# Supplementary Note: Substitutions in a Minibinder Against a DUF5667 Domain-Containing Protein

The target is a DUF5667 domain-containing protein from the Microgenomates group.

Target sequence: MKKSFLLFFPFFFPLFIFTPYAYAMDRIYPDSVFKYNLKRLEEKVVLFINFSPSSKAKYMQNLLEEREFELEYITETKNIAHIEKTSQRYESSAGQLAEYIKINRLKSLVGSTNDKFEKHAERLKFFRDQFDYRTAEWRFVQNDINSLNIYSKALSSF

Starting binder sequence: SAKELAERAIEKYDSPSLKRKLRQFLADKNGQATLQELLEFLVAVGVDPDDDQEFVEAMQIIGEVAA

In silico complex, binder last:
Amino acid sequence: MKKSFLLFFPFFFPLFIFTPYAYAMDRIYPDSVFKYNLKRLEEKVVLFINFSPSSKAKYMQNLLEEREFELEYITETKNIAHIEKTSQRYESSAGQLAEYIKINRLKSLVGSTNDKFEKHAERLKFFRDQFDYRTAEWRFVQNDINSLNIYSKALSSF
Amino acid sequence: SAKELAERAIEKYDSPSLKRKLRQFLADKNGQATLQELLEFLVAVGVDPDDDQEFVEAMQIIGEVAA
């Protein structure tokens, strides 16, 4: 695995530098399924090749921000078909970030991560409140808010 | 139980169809696929971007085939 995998990655590295997707286009959302899956797999490749724990955690902060933009779009457009999955992706991203910081003992990133969790929790209240509190959609977003509180407490105490 | 986890991963991704498709793709590109071409291929063969384990296994198969 090591030798073959390393040979494969250097071959692709210049393509990442040459085509910076940050300049390319409008944001891609979950309702454009093929393009969205391409976006997600590209993110996973970039994450996978990032070997520095601190750098990887900072990239994971950016991915969490991207998931929040996706959740904002899906809730604003009332896209019922995509809200459960988009909410699950947000929660997973936040949990993975918190766990990664704890496992790698990246205490210098606790402050900025908790600031992001707090800011996102306030924004998610606006997304949640676009739905009646008795709906599944309201509960999906409320679960994300609850998860941020749990992850924030875990980060504050390790 | 690393052995147990490895056996589960092998069973899940020990699909001759996926490995054959990846081998054919890389041969058709002479091992010089662009990142975009690889990503489009992975989506087309059904790699689920929400499954972290499936992604890692796909990368391992690609590394084995490219060797």

The structures and binding outcomes described here are all computed by models rather than measured, and experiments could turn out differently.

## The start of helix 3 and the final helix

Introducing p.Gly31Tyr/p.Leu35Lys/p.Ala66Asp into the binder lowers its predicted affinity for the target. In the starting design, the binder's Leu35, on helix 3, packs against the target's Leu15 and Phe16. Lys35 makes no lasting contact, and the pose shifts. Tyr31, in the loop before helix 3, finds no partner either, while Asp66 on helix 4 only grazes the target's Phe8. Trading a greasy side chain for a charged one probably suits this hydrophobic patch poorly, though the three substitutions are not separated. The starting design remains the reference.

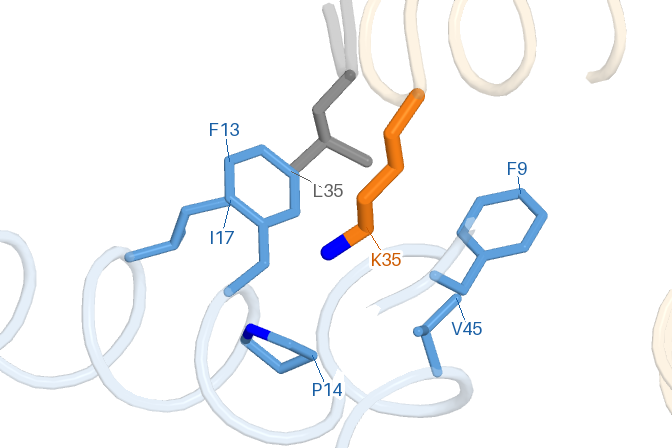
Close-up of p.Leu35Lys, with the old binder laid onto the new pose, the old side chain in gray, the new one in orange and the target's Phe9, Phe13, Pro14, Ile17 and Val45 in blue. Here and below, any dashes link polar atoms that lie close in one sampled model; the text follows the consensus of the predictions, so the two can differ.

Assessed p.Ile62Leu; the binder is predicted to perform about like the running best. Ile62 lies on helix 4, where it makes only a marginal contact with the target's Phe8. Leu62 loses that contact and the pose shifts. The two side chains are similar in size and equally hydrophobic, and there was little contact to lose, which may be why so little changes. The substitution is not carried forward.

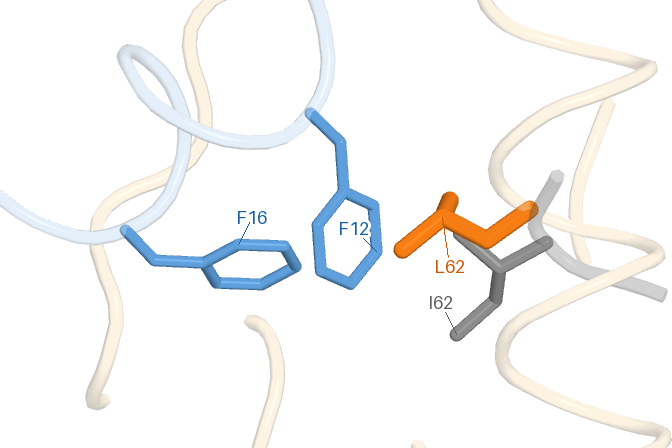
Close-up of p.Ile62Leu, with the old binder laid onto the new pose and the target's Phe12 and Phe16 shown.

## Helix 3 and the acidic loop

Under p.Leu39Arg, predicted affinity for the target goes down sharply. Leu39 sits on helix 3 of the binder and packs against the target's Leu41 and Glu42. With arginine there, the model finds no placement it can trust, so the new contacts cannot be read. A likely reason is that a charged side chain cannot replace leucine's hydrophobic packing on the target's Leu41, even with an acidic residue next door. Leu39 stays.

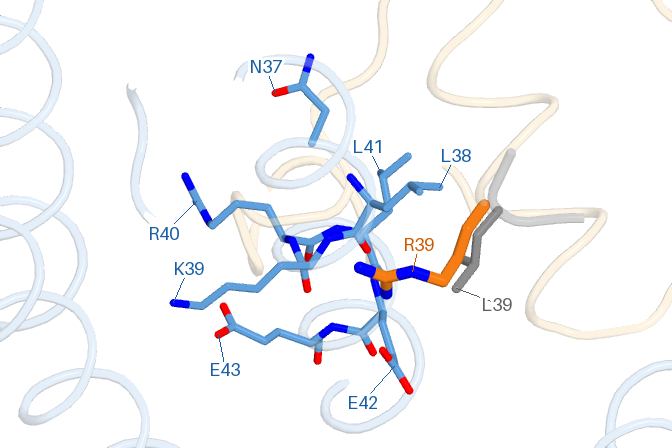
Close-up of p.Leu39Arg, with the variant laid onto the earlier design's pose and the target's Asn37, Leu38, Lys39, Arg40, Leu41, Glu42 and Glu43 shown.

The p.Leu38Ile/p.Leu39Phe/p.Asp50Gly variant's predicted binding to the target falls far below the running best. Before the change, the binder's Leu38 has no lasting contact, Leu39 packs on the target's Leu41 and Glu42, and Asp50, in the loop after helix 3, forms salt bridges with the target's Arg40, Lys85 and Arg89. The variant has no reliable pose. Glycine has no charge to offer those three basic residues, which plausibly contributes, but the damage cannot be assigned to one substitution. The best design so far is unchanged.

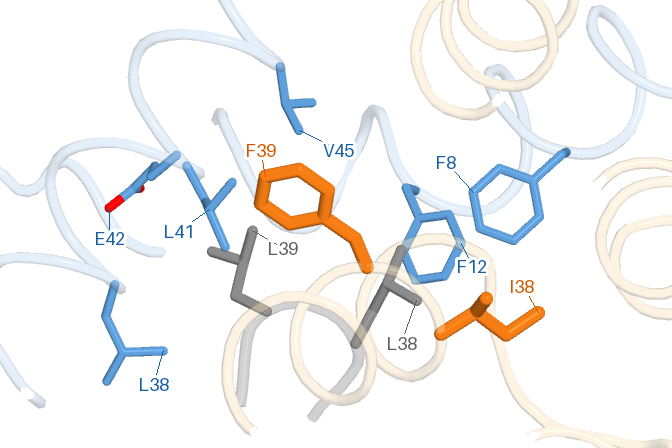
Close-up of p.Leu39Phe and p.Leu38Ile, with the variant laid onto the earlier design's pose and the target's Phe8, Phe12, Leu38, Leu41, Glu42 and Val45 shown.

## From the loop before helix 3 to its middle

Introducing p.Ala33Pro into the binder raises its predicted affinity for the target. Ala33, in the loop leading into helix 3, has no steady contact. Pro33 comes just close enough to brush the target's Phe11 and Leu15. Those contacts are slight, so they may not account for the whole gain; proline also stiffens a backbone, which could help to hold this loop in place. Pro33 is carried forward in the new best design.

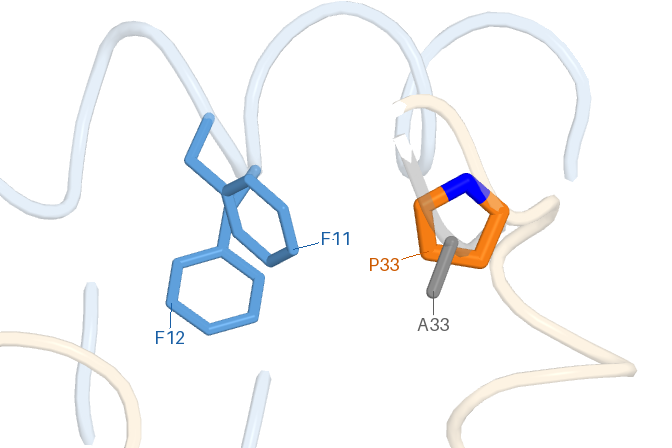
Close-up of p.Ala33Pro, with the target's Phe11 and Phe12 shown.

Assessed p.Val43Ile; the binder is predicted to underperform the running best. Val43, on helix 3, packs against the target's Phe34, Asn37 and Leu38. Ile43 keeps all three and adds the target's Leu41. The pose shifts as well: the binder's Leu35 gains the target's Val45, while its Glu40 loses the target's Leu38. A tally of contacts does not explain the decline. One possibility is that the larger side chain fits less comfortably in a tight spot. Val43 is retained.

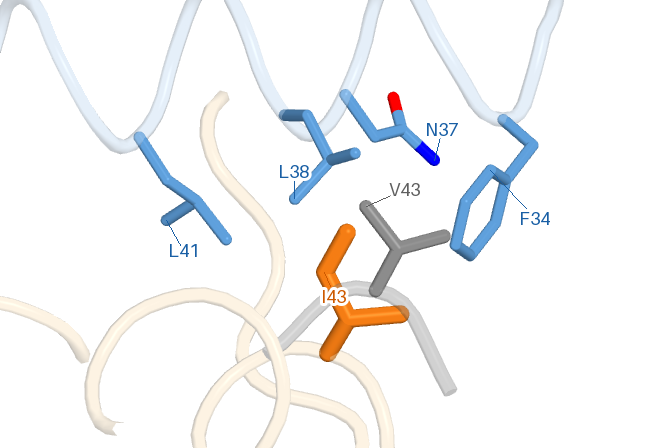
Close-up of p.Val43Ile, with the target's Phe34, Asn37, Leu38 and Leu41 shown.

## The two loops and the aromatic residue of helix 4

Under p.Gly31Val/p.Asp50Val, predicted affinity for the target drops by a wide margin. The binder's Gly31 has only a glancing contact with the target's Phe11, whereas Asp50 forms salt bridges with the target's Arg40 and Arg89. No dependable pose emerges for the variant. Valine is uncharged and cannot pair with the two arginines, which is the more obvious loss, although p.Gly31Val is present too and its share is unknown. Neither substitution is kept.

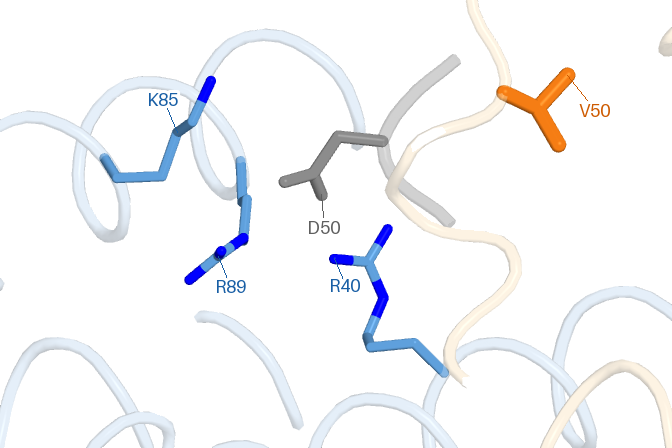
Close-up of p.Asp50Val, with the variant laid onto the earlier design's pose and the target's Arg40, Lys85 and Arg89 shown.

The p.Pro33Lys/p.Phe55Ile variant's predicted binding to the target is much weaker than that of the running best. Phe55, on helix 4 of the binder, packs against the target's Leu41, Lys44, Val45 and Phe48, while Pro33 makes only light contact with Phe11 and Leu15. The variant's pose is not reliable enough to interpret. Isoleucine is smaller than phenylalanine and lacks its aromatic ring, so it may cover this patch less well, but the loss of Pro33 could matter too. Both original residues stay.

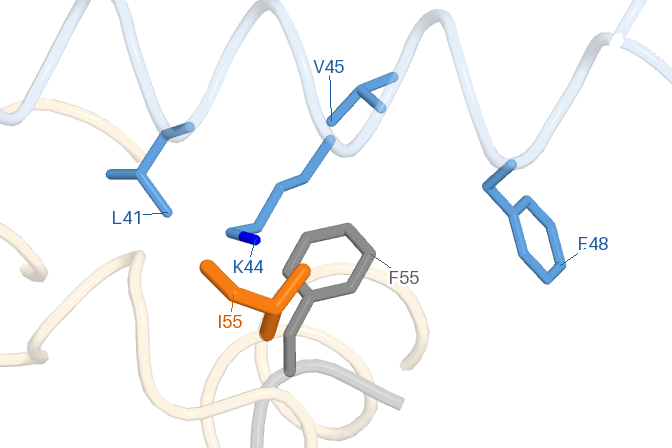
Close-up of p.Phe55Ile, with the target's Leu41, Lys44, Val45 and Phe48 shown.

## The N-terminal segment

Introducing p.Lys3Glu into the binder raises its predicted affinity for the target. Residue 3 is on helix 1 and has no steady contact with the target, either as lysine or as glutamate. The substitution reverses the side chain's charge, but nothing in the contacts shows how that would help, so the gain remains unexplained. Glu3 joins Pro33 in the best design so far.

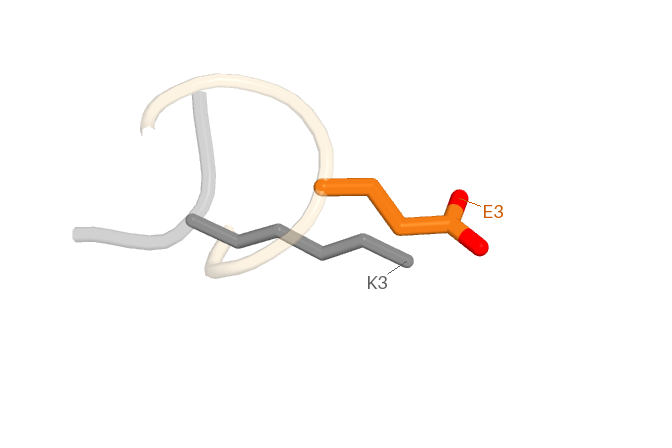
Close-up of p.Lys3Glu, with the old binder laid onto the new pose and no target residue close enough to be drawn.

Assessed p.Glu11Gly/p.Ser15Ala/p.Gly63Ala; the binder is predicted to outperform the running best. Neither Glu11, in a loop, nor Ser15, on helix 2, has a steady contact before or after. On helix 4, Gly63 gives up a faint contact with the target's Leu7 and Phe8 when it becomes alanine. The visible gains are elsewhere: the binder's Ile10 now packs on the target's Phe34, and its Leu35 on the target's Leu15. The benefit may therefore be indirect, through better hydrophobic packing by other residues, and it cannot be credited to any one substitution. All three are carried forward.

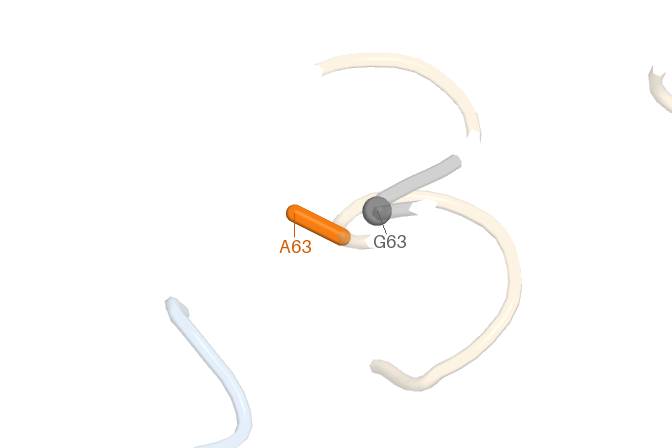
Close-up of p.Gly63Ala, with the old binder laid onto the new pose and no target residue close enough to be drawn.

## Helix 3 and the loop that follows it

Under p.Leu39Gln, predicted affinity for the target goes down steeply. Leu39 is still packed against the target's Leu41 and Glu42 in the best design so far. Glutamine leaves the model without a trustworthy pose. It is uncharged and not far from leucine in size, so its polarity is the likely problem next to the target's Leu41. Leucine is kept.

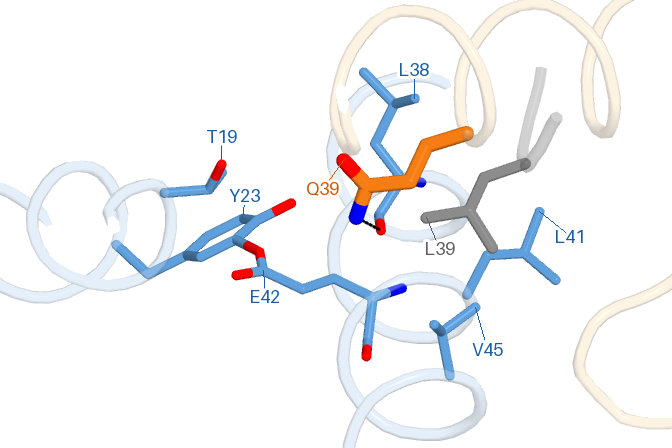
Close-up of p.Leu39Gln, with the target's Thr19, Tyr23, Leu38, Leu41, Glu42 and Val45 shown.

The p.Val47Gln variant's predicted binding to the target underperforms the running best. Val47, in the loop after helix 3, lightly touches the target's Leu41, and Gln47 does the same. The binder's Ala67 even gains a contact with the target's Leu7. The contacts therefore say little about the loss, although a polar side chain is probably a poorer neighbor for leucine than valine is. Val47 remains.

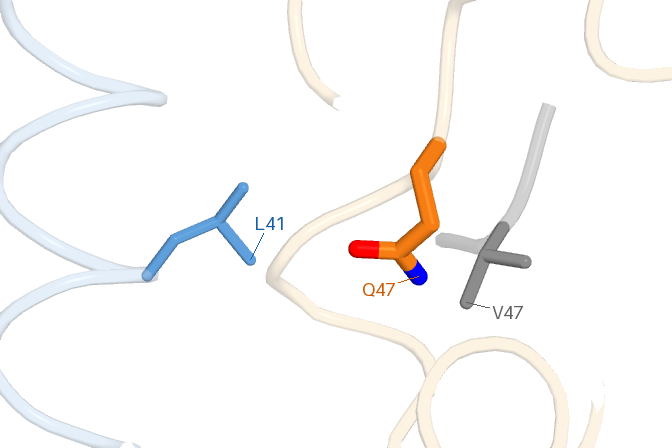
Close-up of p.Val47Gln, with the target's Leu41 shown.

Introducing p.Leu38Phe/p.Leu39Asp/p.Val47Tyr into the binder greatly lowers its predicted affinity for the target. The binder takes up a different pose. Phe38 packs on the target's Glu42 and Val46, where Leu38 had only brushed Phe11 and Phe12. Tyr47 loses the light contact with the target's Leu41. Asp39 gives up leucine's packing and lies close to the target's Glu42, and repulsion between the two negative charges is a likely part of the problem. The three effects are not isolated, and none of the substitutions is adopted.

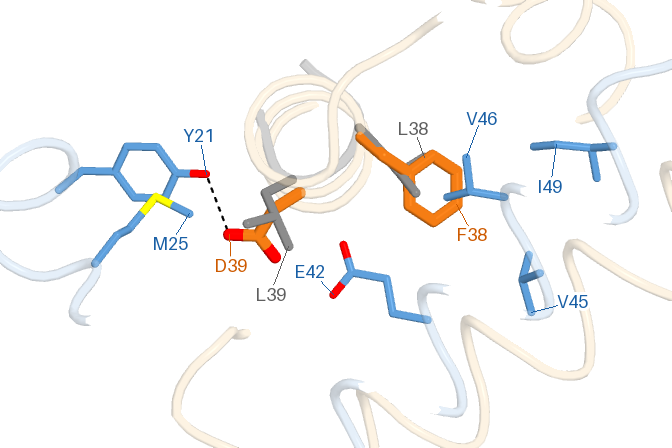
Close-up of p.Leu39Asp and p.Leu38Phe, with the old binder laid onto the new pose and the target's Tyr21, Met25, Glu42, Val45, Val46 and Ile49 shown.

Assessed p.Leu39Phe; the binder is predicted to underperform the running best. Here phenylalanine is tested alone at position 39. It still packs on the target's Glu42 and picks up Val45, but it loses Leu41. On helix 4, the binder's Met59 also loses its contact with the target's Phe48. Hydrophobic character alone thus seems insufficient at this position; the bulkier aromatic ring may simply fit less well than leucine. Leu39 stays in place.

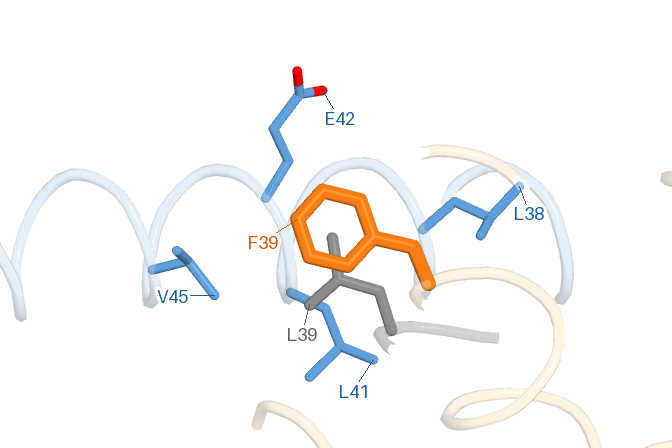
Close-up of p.Leu39Phe, with the target's Leu38, Leu41, Glu42 and Val45 shown.

## Along helix 4

Under p.Val56Pro/p.Ile62Val, predicted affinity for the target goes up. Both positions are on helix 4. Residue 56 has no steady contact before or after, and Val62 loses the packing that Ile62 had on the target's Phe8. As the pose shifts, the binder's Leu5 and Arg8 come to pack on the target's Phe34, and its Leu39 reaches the target's Val45. In exchange, Leu35 lets go of the target's Leu15, Pro49 of Leu41, and Asp52 loses its salt bridge with Lys44. The new packing may outweigh these losses, but the two substitutions cannot be told apart. Both enter the new best design.

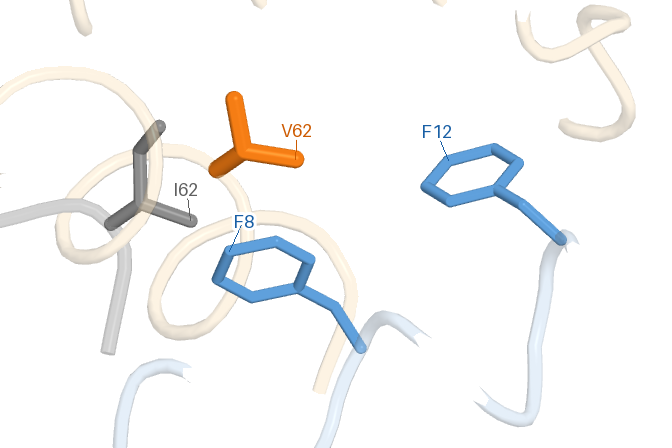
Close-up of p.Ile62Val, with the target's Phe8 and Phe12 shown.

## The middle of helix 3

The p.Leu38Met/p.Leu39Arg/p.Val43Ile variant's predicted binding to the target is far weaker than the running best's. Leu39 now packs on the target's Leu41, Glu42 and Val45, and Val43 on its Phe34, Asn37, Leu38 and Leu41; Leu38 has no steady contact. The variant yields no dependable pose. Putting a charged arginine among these hydrophobic contacts is a plausible cause, in keeping with the earlier p.Leu39Arg variant, but this combination does not isolate it. The best design so far is unchanged.

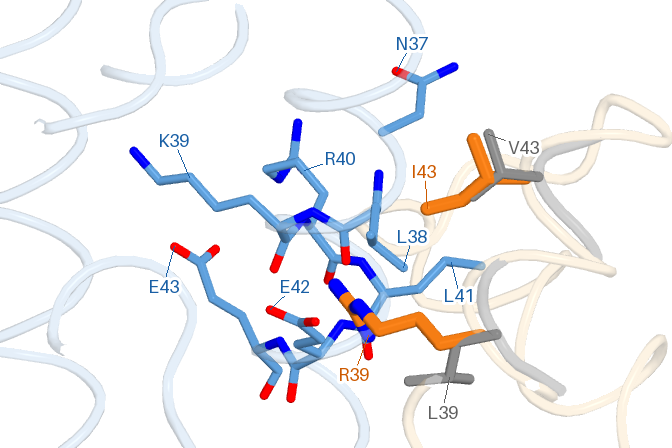
Close-up of p.Val43Ile and p.Leu39Arg, with the variant laid onto the earlier design's pose and the target's Asn37, Leu38, Lys39, Arg40, Leu41, Glu42 and Glu43 shown.

Introducing p.Val43Glu into the binder strongly lowers its predicted affinity for the target. Glu43 still packs on the target's Phe34, Leu38 and Leu41 but loses Asn37. The pose shifts, and the binder's Leu5 and Arg8 lose the target's Phe34, while Ile10 loses Val33. Pro49 regains the target's Leu41, and Asp52 regains its salt bridge with Lys44 along with a hydrogen bond to Gln96, yet these do not compensate. A negative charge is probably costly against so hydrophobic a surface. Val43 is kept.

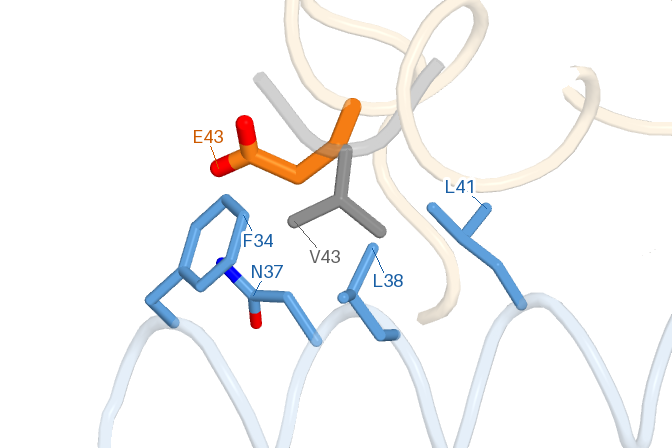
Close-up of p.Val43Glu, with the target's Phe34, Asn37, Leu38 and Leu41 shown.

## The loop after helix 1

Assessed p.Arg8Glu; the binder is predicted to perform about like the running best. Arg8, in the loop after helix 1, packs on the target's Phe34. Glu8 has no steady contact, the pose shifts, and the binder's Leu5 loses Phe34 as well. That so little changes suggests these contacts at the edge contribute modestly. Arg8 remains in the design.

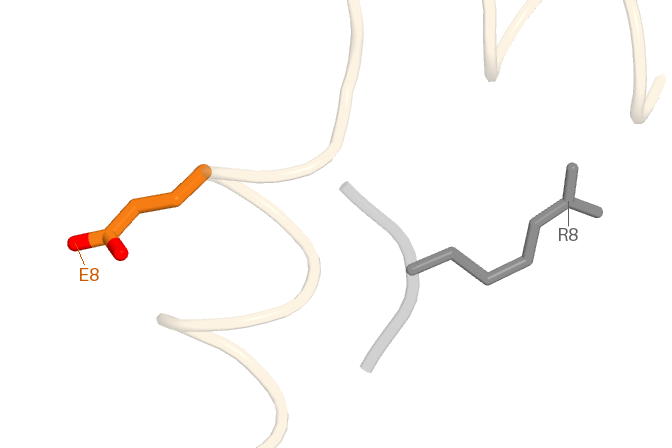
Close-up of p.Arg8Glu, with the old binder laid onto the new pose and no target residue close enough to be drawn.

## The complete interface

The overall best design is the one that carries p.Lys3Glu/p.Glu11Gly/p.Ser15Ala/p.Ala33Pro/p.Val56Pro/p.Ile62Val/p.Gly63Ala. Its predicted binding is far better than that of the starting design, and its modelled interface is confident.

Final binder sequence: SAEELAERAIGKYDAPSLKRKLRQFLADKNGQPTLQELLEFLVAVGVDPDDDQEFPEAMQIVAEVAA

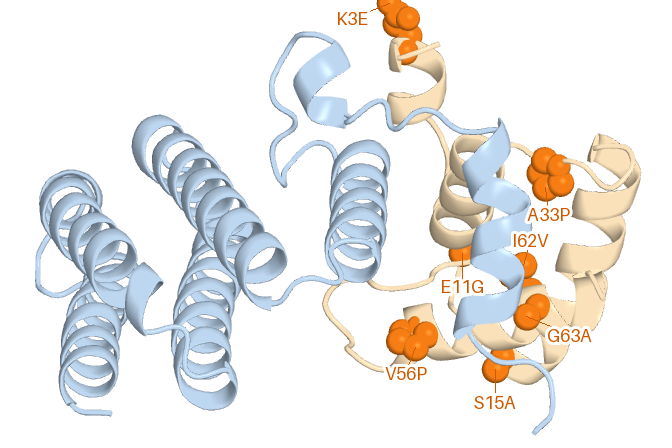
The whole final complex, with the target in pale blue, the binder in pale orange and the side chains that differ from the start shown as orange spheres.

## What this target wants from a binder

The predictions favor a hydrophobic helix 3 lying against the target's Phe34, Leu38, Leu41 and Val45. Position 39 calls for leucine: arginine and glutamine are each much worse alone, phenylalanine alone is worse, and aspartate fails in a combination. Position 43 calls for valine, since isoleucine is worse and glutamate far worse. Position 47 also prefers valine to glutamine.

Beside this strip, an acidic residue at position 50 suits the target's Arg40 and Arg89. Both variants that remove it do much worse, though each carries other substitutions. Phenylalanine at position 55 covers the target's Leu41, Lys44 and Val45, and its one replacement, also made in company, is strongly unfavorable. Proline at position 33 helps when introduced alone.

The edges appear more forgiving. Position 8 accepts a reversal of charge, and position 62 accepts leucine, with little predicted change. Some gains, such as that from glutamate at position 3, come without any contact to explain them. What the predictions advise against is placing charged or polar groups on the hydrophobic strip, adding bulk at positions 39 and 43, and giving up the negative charge that faces the target's arginines.